# Substitutions in a minibinder for a Ronaldovirus ssDNA binding protein

The target is the ssDNA binding protein from Ronaldovirus, or possibly one domain of it.

Target sequence: MSNTRIQLSDKSIRNGWKLAAETERGQLFQFTPLGGPDRVDYSLFVRYTRNNAVAEAKTRAGMDGRIIGEVRTNAKGKRETVQMILDSANA

Starting binder: SRQKRRHQQIANQLSYSDDPEEQKAVVLTFQKLIVRRLKQLQKEFKGNKPAVRKQLKELQRQVAKRAKRLGAPKKDRRTIRRAFKKALRQLN

In silico complex, binder last:
């Protein structure tokens, strides 16, 4: 349960994301370029169930906050999809 | 100018989400950005308090304008305003 949050946080850091904020039911990650901590290229918000399973996730462009990807609440493989999003920034 | 570009970059991180949990995370992130920006300005202006105060007030003005344009809830706008007020007091 908390292991999922820790695993996603660890994976995010390994792939160049920063954990910008954590709430009771969510984590906000930001992907920033080297040397520019004030500029955010992408954000990923992961919302968790009460059992700390991934409930949904959204990626947004950093410039205008436009949603560029979603993992909806009834999707299959939600955790795996979030993991793929985090890995893809490191390509 | 460099400061104007940085203020715009910081203000652009303020967004609105109809998901209350995401909006809470955005506001928390923004509170941290204000604190970080104070520290950056203090270092860059080598403790010139009037110069730092001027830059923080300019950032606050830009952020308030963006929050109003985005239709941010009054609760969130108050939280952000309080964060700037706290930063300005810490400068004293």
């Amino acid at each position: 349960m908390s292991n999922t949050r820790i695993q996603l946080s660890d994976k995010s850091i390994r792939n160049g994301w920063k954990l910008a904020a954590e709430t009771e039911r969510g984590q906000l990650f930001q992907f920033t370029p080297l040397g520019g901590p004030d500029r955010v290229d992408y954000s990923l918000f992961v919302r968790y169930t009460r059992n700390n399973a991934v409930a949904e996730a959204k990626t947004r462009a950093g410039m205008d906050g436009r949603i560029i990807g979603e993992v909806r609440t009834n999707a299959k493989g939600k955790r795996e999809t979030v993991q793929m999003i985090l890995d893809s920034a490191n390509a | 100018s460099r400061q104007k570009r940085r203020h715009q970059q910081i203000a652009n991180q303020l967004s609105y989400s109809d998901d209350p949990e995401e909006q809470k995370a955005v506001v928390l992130t923004f509170q941290k950005l204000i604190v970080r920006r104070l520290k950056q300005l203090q270092k860059e202006f080598k403790g010139n308090k009037p110069a730092v105060r001027k830059q923080l007030k300019e950032l606050q003005r830009q952020v308030a304008k963006r929050a109003k344009r985005l239709g941010a809830p009054k609760k969130d706008r108050r939280t952000i305003r309080r964060a700037f007020k706290k930063a300005l007091r810490q400068l004293n």

Every structure and binding outcome described here is computed rather than measured.

## Round 1: Ile10Arg

Binder Ile10, in helix 1, rests against the target's loop residue Asp38. What happens with arginine there?

The substitution is predicted to destabilize the complex severely, so the starting design remains the incumbent, the best so far. No reliable binding arrangement emerges. Although arginine could pair with aspartate, this spot may need compact packing more than an opposite charge.

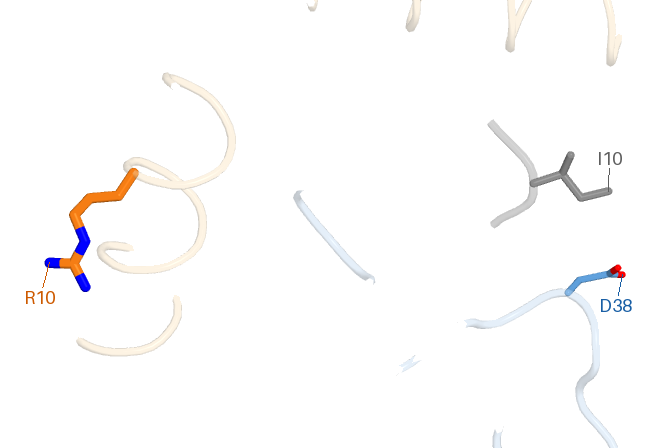
Ile10Arg beside target Asp38, with the old side chain gray, the new one orange and target residues blue. Here and below, any dashes link polar atoms that lie close in one sampled model; the description keeps to bonds found in a majority of the models.

## Round 2: Glu22Arg

In helix 2, binder Glu22 lies against target Phe45 and forms salt bridges with target Lys58 and Arg60. How does arginine compare?

It ranks far lower, and its placement on the target is uncertain. Reversing the charge probably turns attraction to these basic strand residues into repulsion.

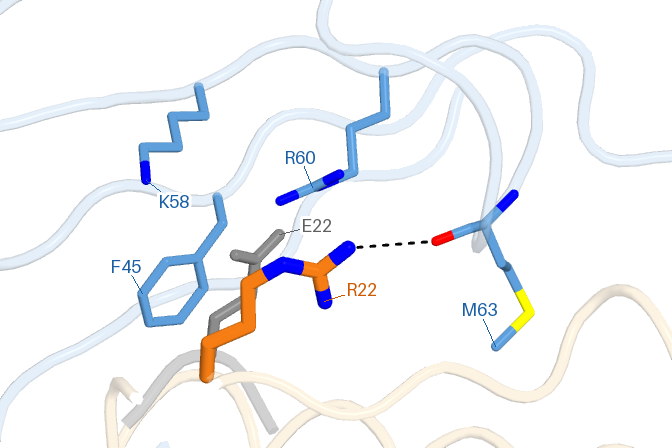
Glu22Arg with target Phe45, Lys58 and Arg60.

## Round 3: Asp19Leu and Glu21Gln

Binder Asp19, in a loop, forms a salt bridge with target Arg47 but sits near the like-charged target Glu56. Binder Glu21, in helix 2, hydrogen-bonds to the target's Thr23 and Arg25 backbone and leans on its Arg25 and Phe45. What follows from Asp19Leu with Glu21Gln?

The pair underperforms badly in silico, leaving no dependable model of the complex. Removing negative charge from a basic neighborhood is a plausible cause, though neither substitution can be blamed individually.

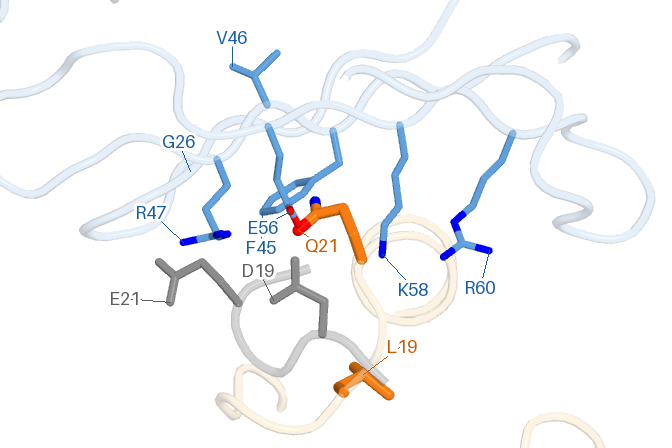
Asp19Leu and Glu21Gln with target Phe45, Arg47 and Glu56.

## Round 4: Gln13Glu

From helix 1, binder Gln13 hydrogen-bonds to the backbone of target Asp38 and touches target Val40. What does glutamate do here?

It is computed to be strongly unfavorable, and the binder finds no clear seat. Glutamate keeps the shape but lacks the amide hydrogen-bond donor, and its charge may be unwelcome beside target Asp38.

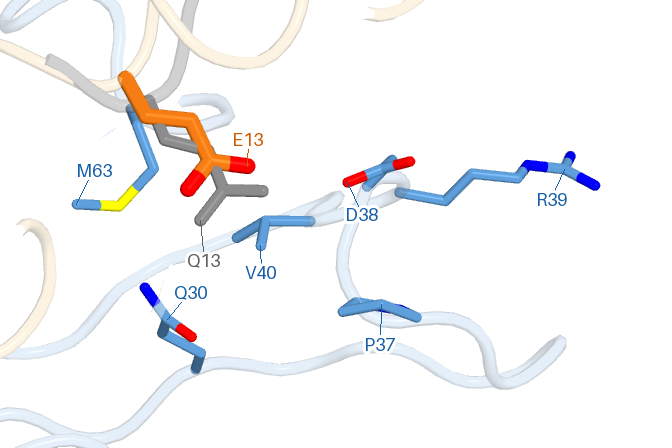
Gln13Glu with target Asp38, Arg39 and Val40.

## Round 5: Ala72Gly

Binder Ala72 sits in a loop without lasting contact with the target. How does glycine fare?

The variant ranks about level with the incumbent and is not adopted. Gly72 also stays off the target, which may explain the indifference. Elsewhere, binder Asp19 gains a salt bridge to target Lys58, to no evident benefit.

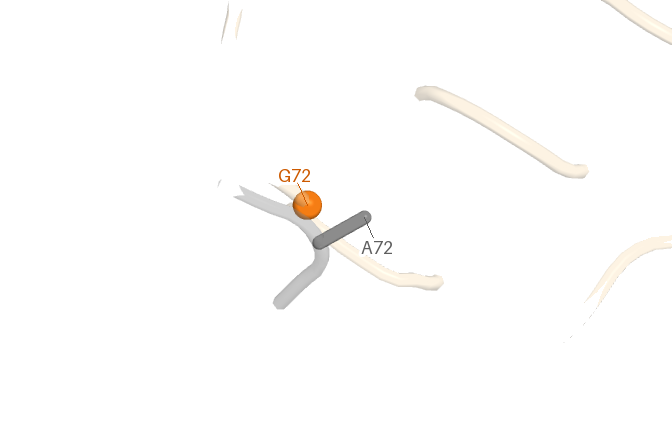
Ala72Gly, with no target residue close enough to draw.

## Round 6: Glu21Tyr and Lys32Met

Binder Glu21 hydrogen-bonds to target Thr23 and the Arg25 backbone, while binder Lys32, farther along helix 2, bonds to the backbone of target Ala20. What comes of tyrosine at 21 and methionine at 32?

Together they rank far below the incumbent, with no trustworthy docking. Tyrosine replaces a carboxylate with a bulky ring, and methionine cannot donate lysine's hydrogen bond. Either or both could be responsible.

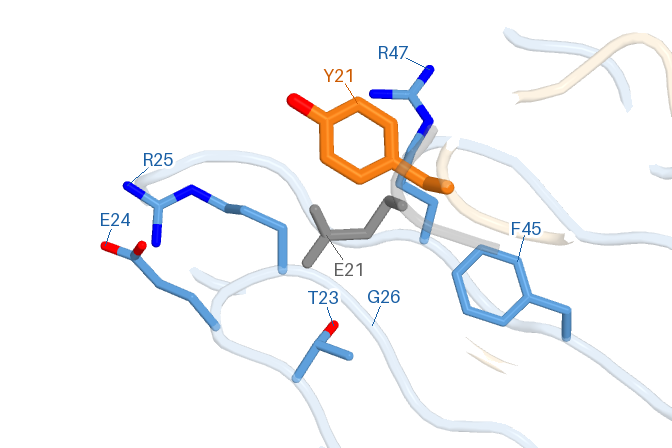
Glu21Tyr with target Thr23, Arg25, Phe45 and Arg47.

## Round 7: Glu21Ser

Binder Glu21 both hydrogen-bonds and packs around target Thr23, Arg25 and Phe45. What is the effect of serine as the only substitution?

A large destabilization of the complex is predicted, and the binding geometry becomes unclear. Serine is short and neutral. Given the glutamine and tyrosine variants as well, the site seems to need glutamate's reach and charge together.

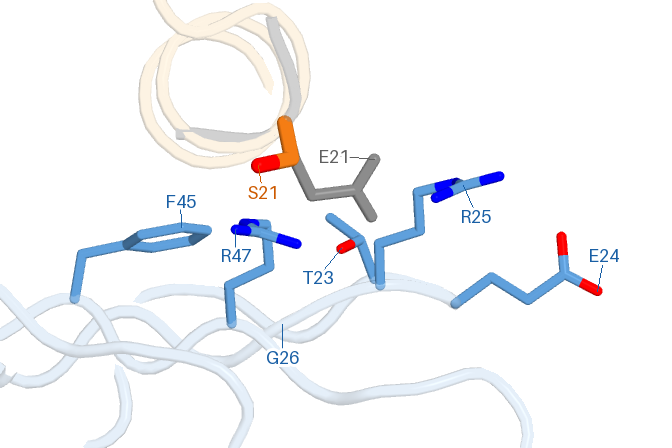
Glu21Ser with target Thr23, Arg25 and Phe45.

## Round 8: Asn12Ile and Asp19Thr

Binder Asn12, in helix 1, only grazes target Gly62 and Met63, while binder Asp19 pairs with target Arg47. How do isoleucine at 12 and threonine at 19 perform?

They underperform by a wide margin in silico, and no credible complex forms. Threonine, like leucine earlier, cannot keep the salt bridge, but the change at 12 could matter as much.

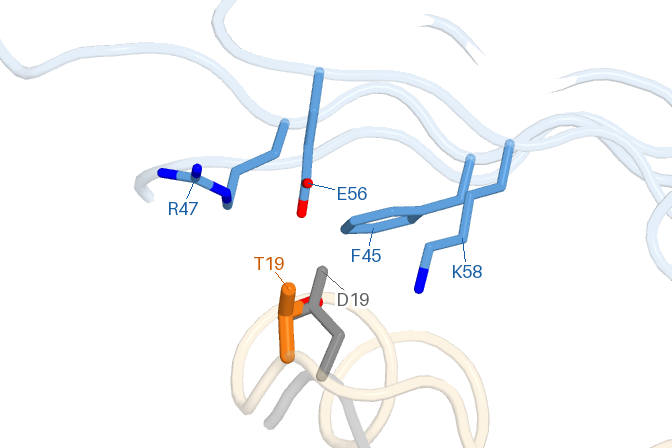
Asp19Thr with target Phe45, Arg47, Glu56 and Lys58.

## Round 9: Gln13Arg and Ala25Pro

Binder Gln13 bonds to the backbone of target Asp38, and binder Ala25, in helix 2, nestles against target Leu28 and Phe45. Where do Gln13Arg and Ala25Pro leave the design?

It ranks much lower, with its position on the target unresolved. Arginine may be too long for glutamine's niche, and proline may distort the helix at a close contact. Their effects cannot be separated.

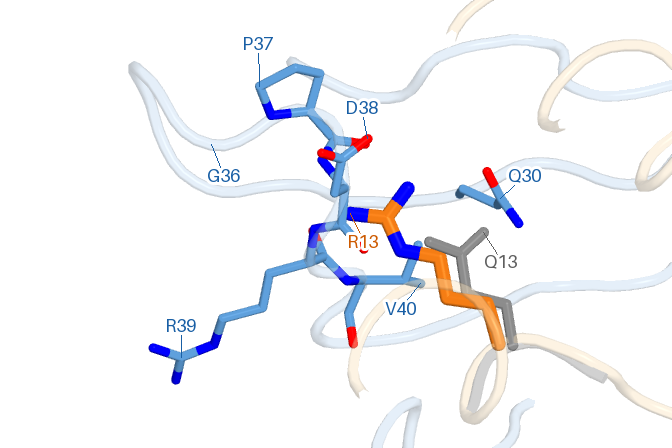
Gln13Arg with target Gln30, Asp38 and Val40.

## Round 10: Asn12Ser and Glu22Ser

Binder Asn12 brushes target Gly62 and Met63, and binder Glu22 pairs with target Lys58 and Arg60. What if both become serine?

The combination is computed to be highly unfavorable and yields no convincing bound structure. Losing the salt bridges would fit the result for Glu22Arg, although Asn12Ser may contribute.

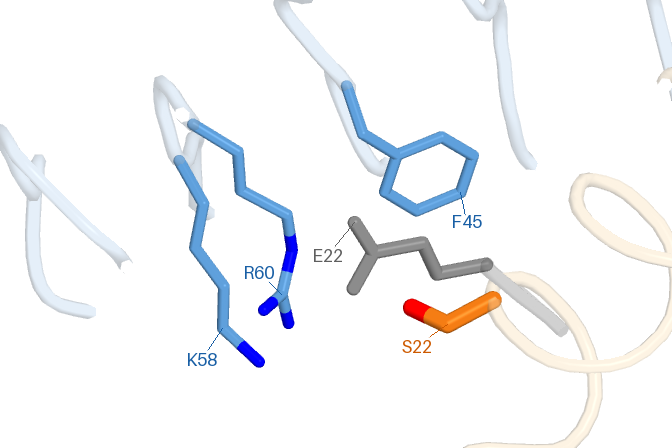
Glu22Ser with target Phe45, Lys58 and Arg60.

## Round 11: Gln13Tyr

Binder Gln13 meets the target loop at Asp38 and Val40. How does tyrosine behave in its place?

Tyrosine is predicted to destabilize the complex greatly, leaving the binding mode in doubt. With glutamate and arginine variants also ranking far lower, the site appears to prefer a neutral amide of glutamine's size.

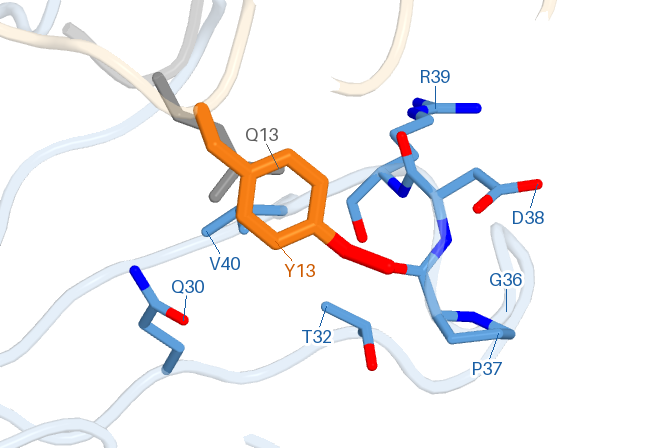
Gln13Tyr with target Gln30, Asp38 and Val40.

## Round 12: Asn12Met

Binder Asn12 has only glancing contact with target Gly62 and Met63. What does methionine bring?

The design falls far lower in rank and has no well-defined bound position. Such light contacts do not explain so large an effect. The result does suggest that position 12 could have contributed in rounds 8 and 10.

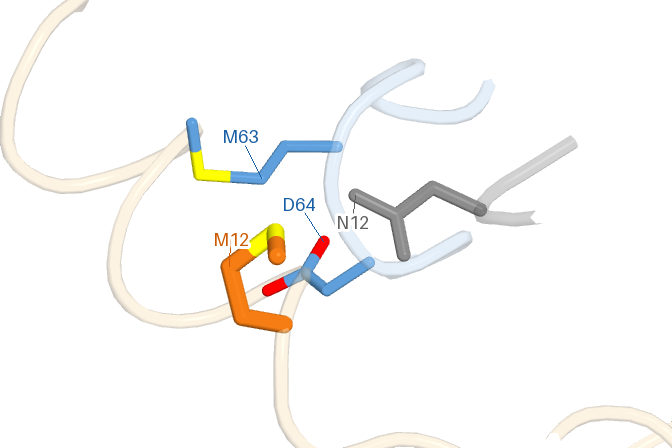
Asn12Met with target Met63 and Asp64.

## Round 13: Phe30Ile

Binder Phe30, in helix 2, makes no persistent contact with the target. What is the result of isoleucine?

Phe30Ile outperforms the incumbent in silico and takes its place. Ile30 does not engage the target either, but new hydrogen bonds join binder Gln13 to target Gln30 and binder Ser17 to target Arg60. The smaller side chain may let the binder's helices settle differently, improving the fit indirectly.

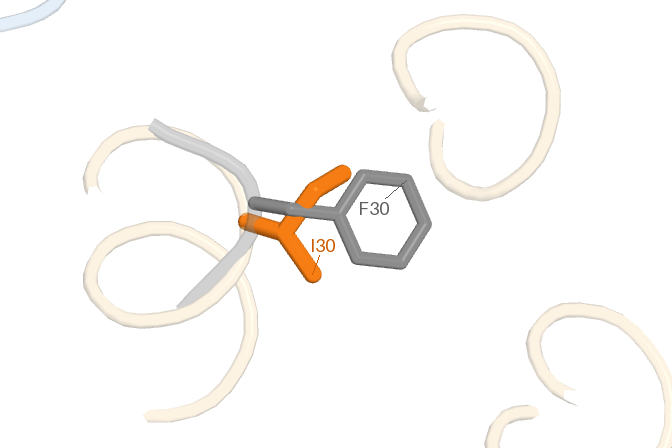
Phe30Ile, with no target residue within drawing range.

## Round 14: Ala25Ser

The methyl group of binder Ala25 sits against target Leu28 and Phe45. How does serine rank?

It ranks far lower, and no stable docking is found. A hydroxyl is probably hard to accommodate on this nonpolar patch. The proline variant is also consistent with a need for a small, nonpolar, helix-friendly residue.

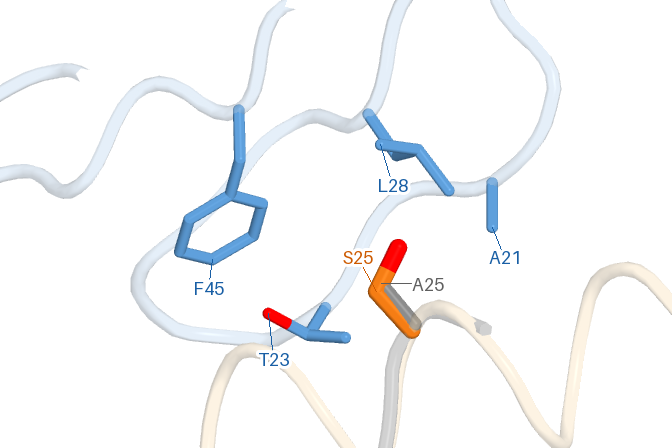
Ala25Ser with target Leu28 and Phe45.

## Round 15: Arg6Thr

In the incumbent, binder Arg6 of helix 1 lies against target Asp38 and forms a salt bridge with it. What happens with threonine?

The substitution is computed to be favorable and joins Phe30Ile in the incumbent. Thr6 only skims target Asp38, so the contacts do not account for the gain. The salt bridge appears dispensable, perhaps because water competes well for exposed charges.

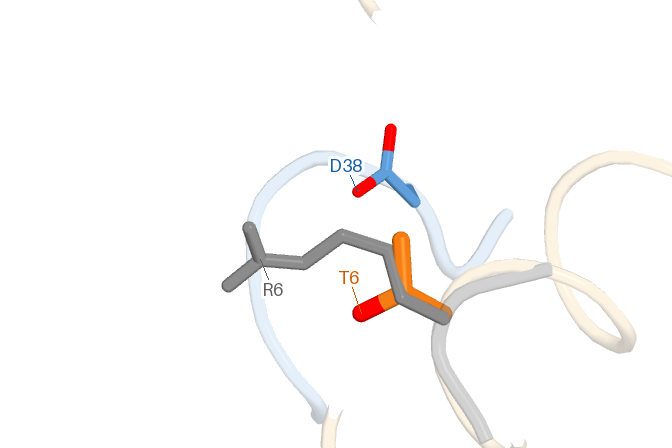
Arg6Thr beside target Asp38.

## Round 16: Val35Pro and Ala72Gly

Neither binder Val35, in helix 2, nor binder Ala72, in a loop, is in regular contact with the target. What do proline at 35 and glycine at 72 do together?

The pair is predicted to stabilize the complex, and both are carried forward. Neither new residue engages the target. However, binder Asn12 now rests on target Met63, and binder Arg66, in helix 3, hydrogen-bonds to that residue's backbone, while binder Arg36 loses its salt bridge to target Asp38.

Proline may bend helix 2 and shift the fold. Ala72Gly made little difference in round 5, but that was in another background, so the credit stays with the pair.

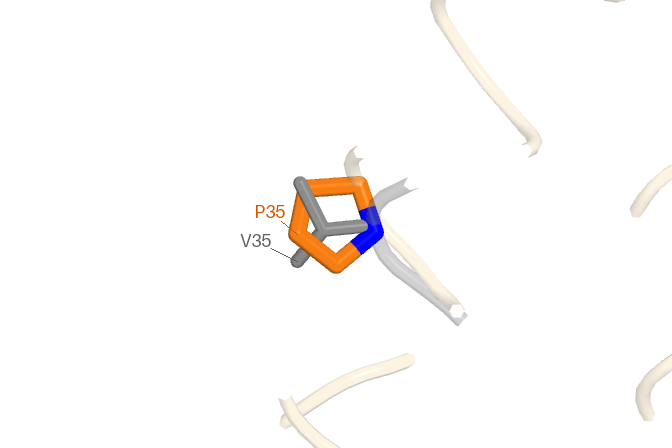
Val35Pro, with no target residue near enough to show.

## Round 17: Glu21Leu and Leu28Tyr

Binder Glu21 retains its hydrogen bonds and now lies against target Thr23, Arg25, Phe45 and Arg47. Binder Leu28, also in helix 2, lightly brushes target Ala21, Glu22 and Thr23. How do Glu21Leu and Leu28Tyr compare with the incumbent?

They underperform heavily in silico, with no reliable placement. Leucine lacks the carboxylate, as does every replacement tried at 21, though tyrosine at 28 may also crowd the interface.

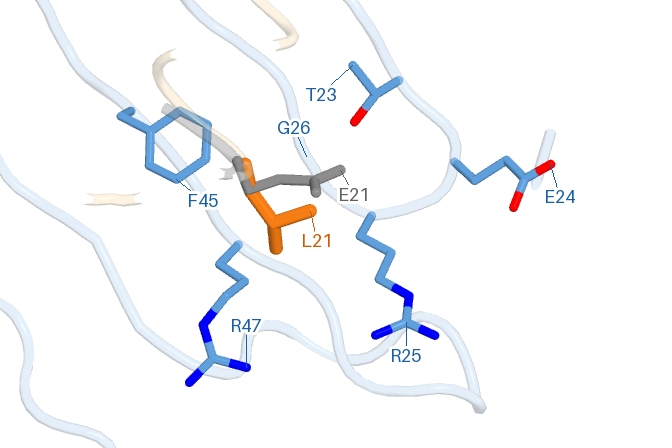
Glu21Leu with target Thr23, Arg25, Phe45 and Arg47.

## Round 18: Thr29Phe

Binder Thr29, in helix 2, rests on target Ala20. What follows from phenylalanine?

It is computed to be very unfavorable, and the incumbent stands. Phe29 touches target Ala20 and Gln30, but binder Gln13 gives up its hydrogen bonds to target Gln30 and the Asp38 backbone, bonding instead to the backbone of target Gly62. Binder Asp19 also loses a salt bridge to target Lys58. The ring probably pushes its neighbors out of position.

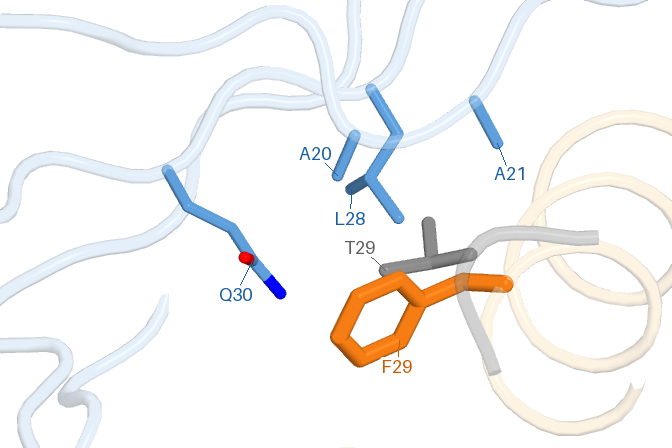
Thr29Phe with target Ala20, Leu28 and Gln30.

## The resulting design

The overall best comes from round 16 and carries Arg6Thr, Phe30Ile, Val35Pro and Ala72Gly. It ranks far higher than the starting design, and its interface is predicted with confidence.

Final binder: SRQKRTHQQIANQLSYSDDPEEQKAVVLTIQKLIPRRLKQLQKEFKGNKPAVRKQLKELQRQVAKRAKRLGGPKKDRRTIRRAFKKALRQLN

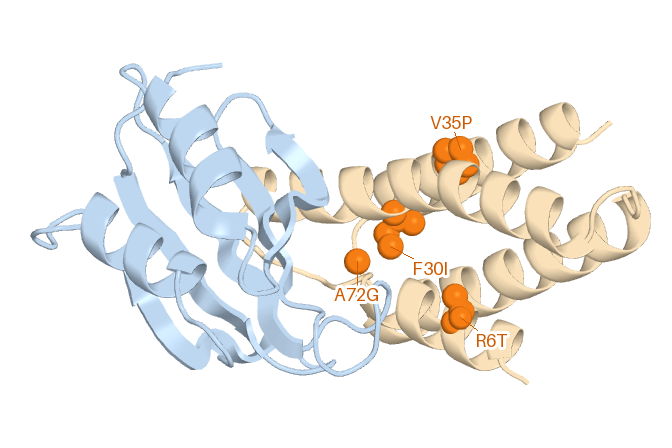
The whole final complex, with the target pale blue, the binder pale orange and side chains that differ from the start as orange spheres.

## What this target wants from a binder

The predictions favor acidic side chains facing the target's basic residues: binder Glu22 at target Lys58 and Arg60, and binder Glu21 by target Thr23, Arg25 and Arg47. Binder Asp19, paired with target Arg47 and Lys58, fits this pattern, although it is never changed alone.

They also favor a neutral amide at binder position 13, bonding to target Gln30 and the Asp38 backbone, with asparagine at 12 beside target Met63. Packing seems best served by compact binder residues: Ile10 at target Asp38, Ala25 at target Leu28 and Phe45, and Thr29 at target Ala20. Binder Ser17, Lys32 and Arg66 add hydrogen bonds whose individual worth is untested.

The changes to avoid, by these predictions, are removing or reversing the acidic charges, adding bulk at binder positions 10, 13 or 29, and making position 25 polar. Salt bridges to target Asp38 appear optional. The computed gains come from shortening binder Arg6 and from substitutions away from the target that may adjust how the existing contacts are presented.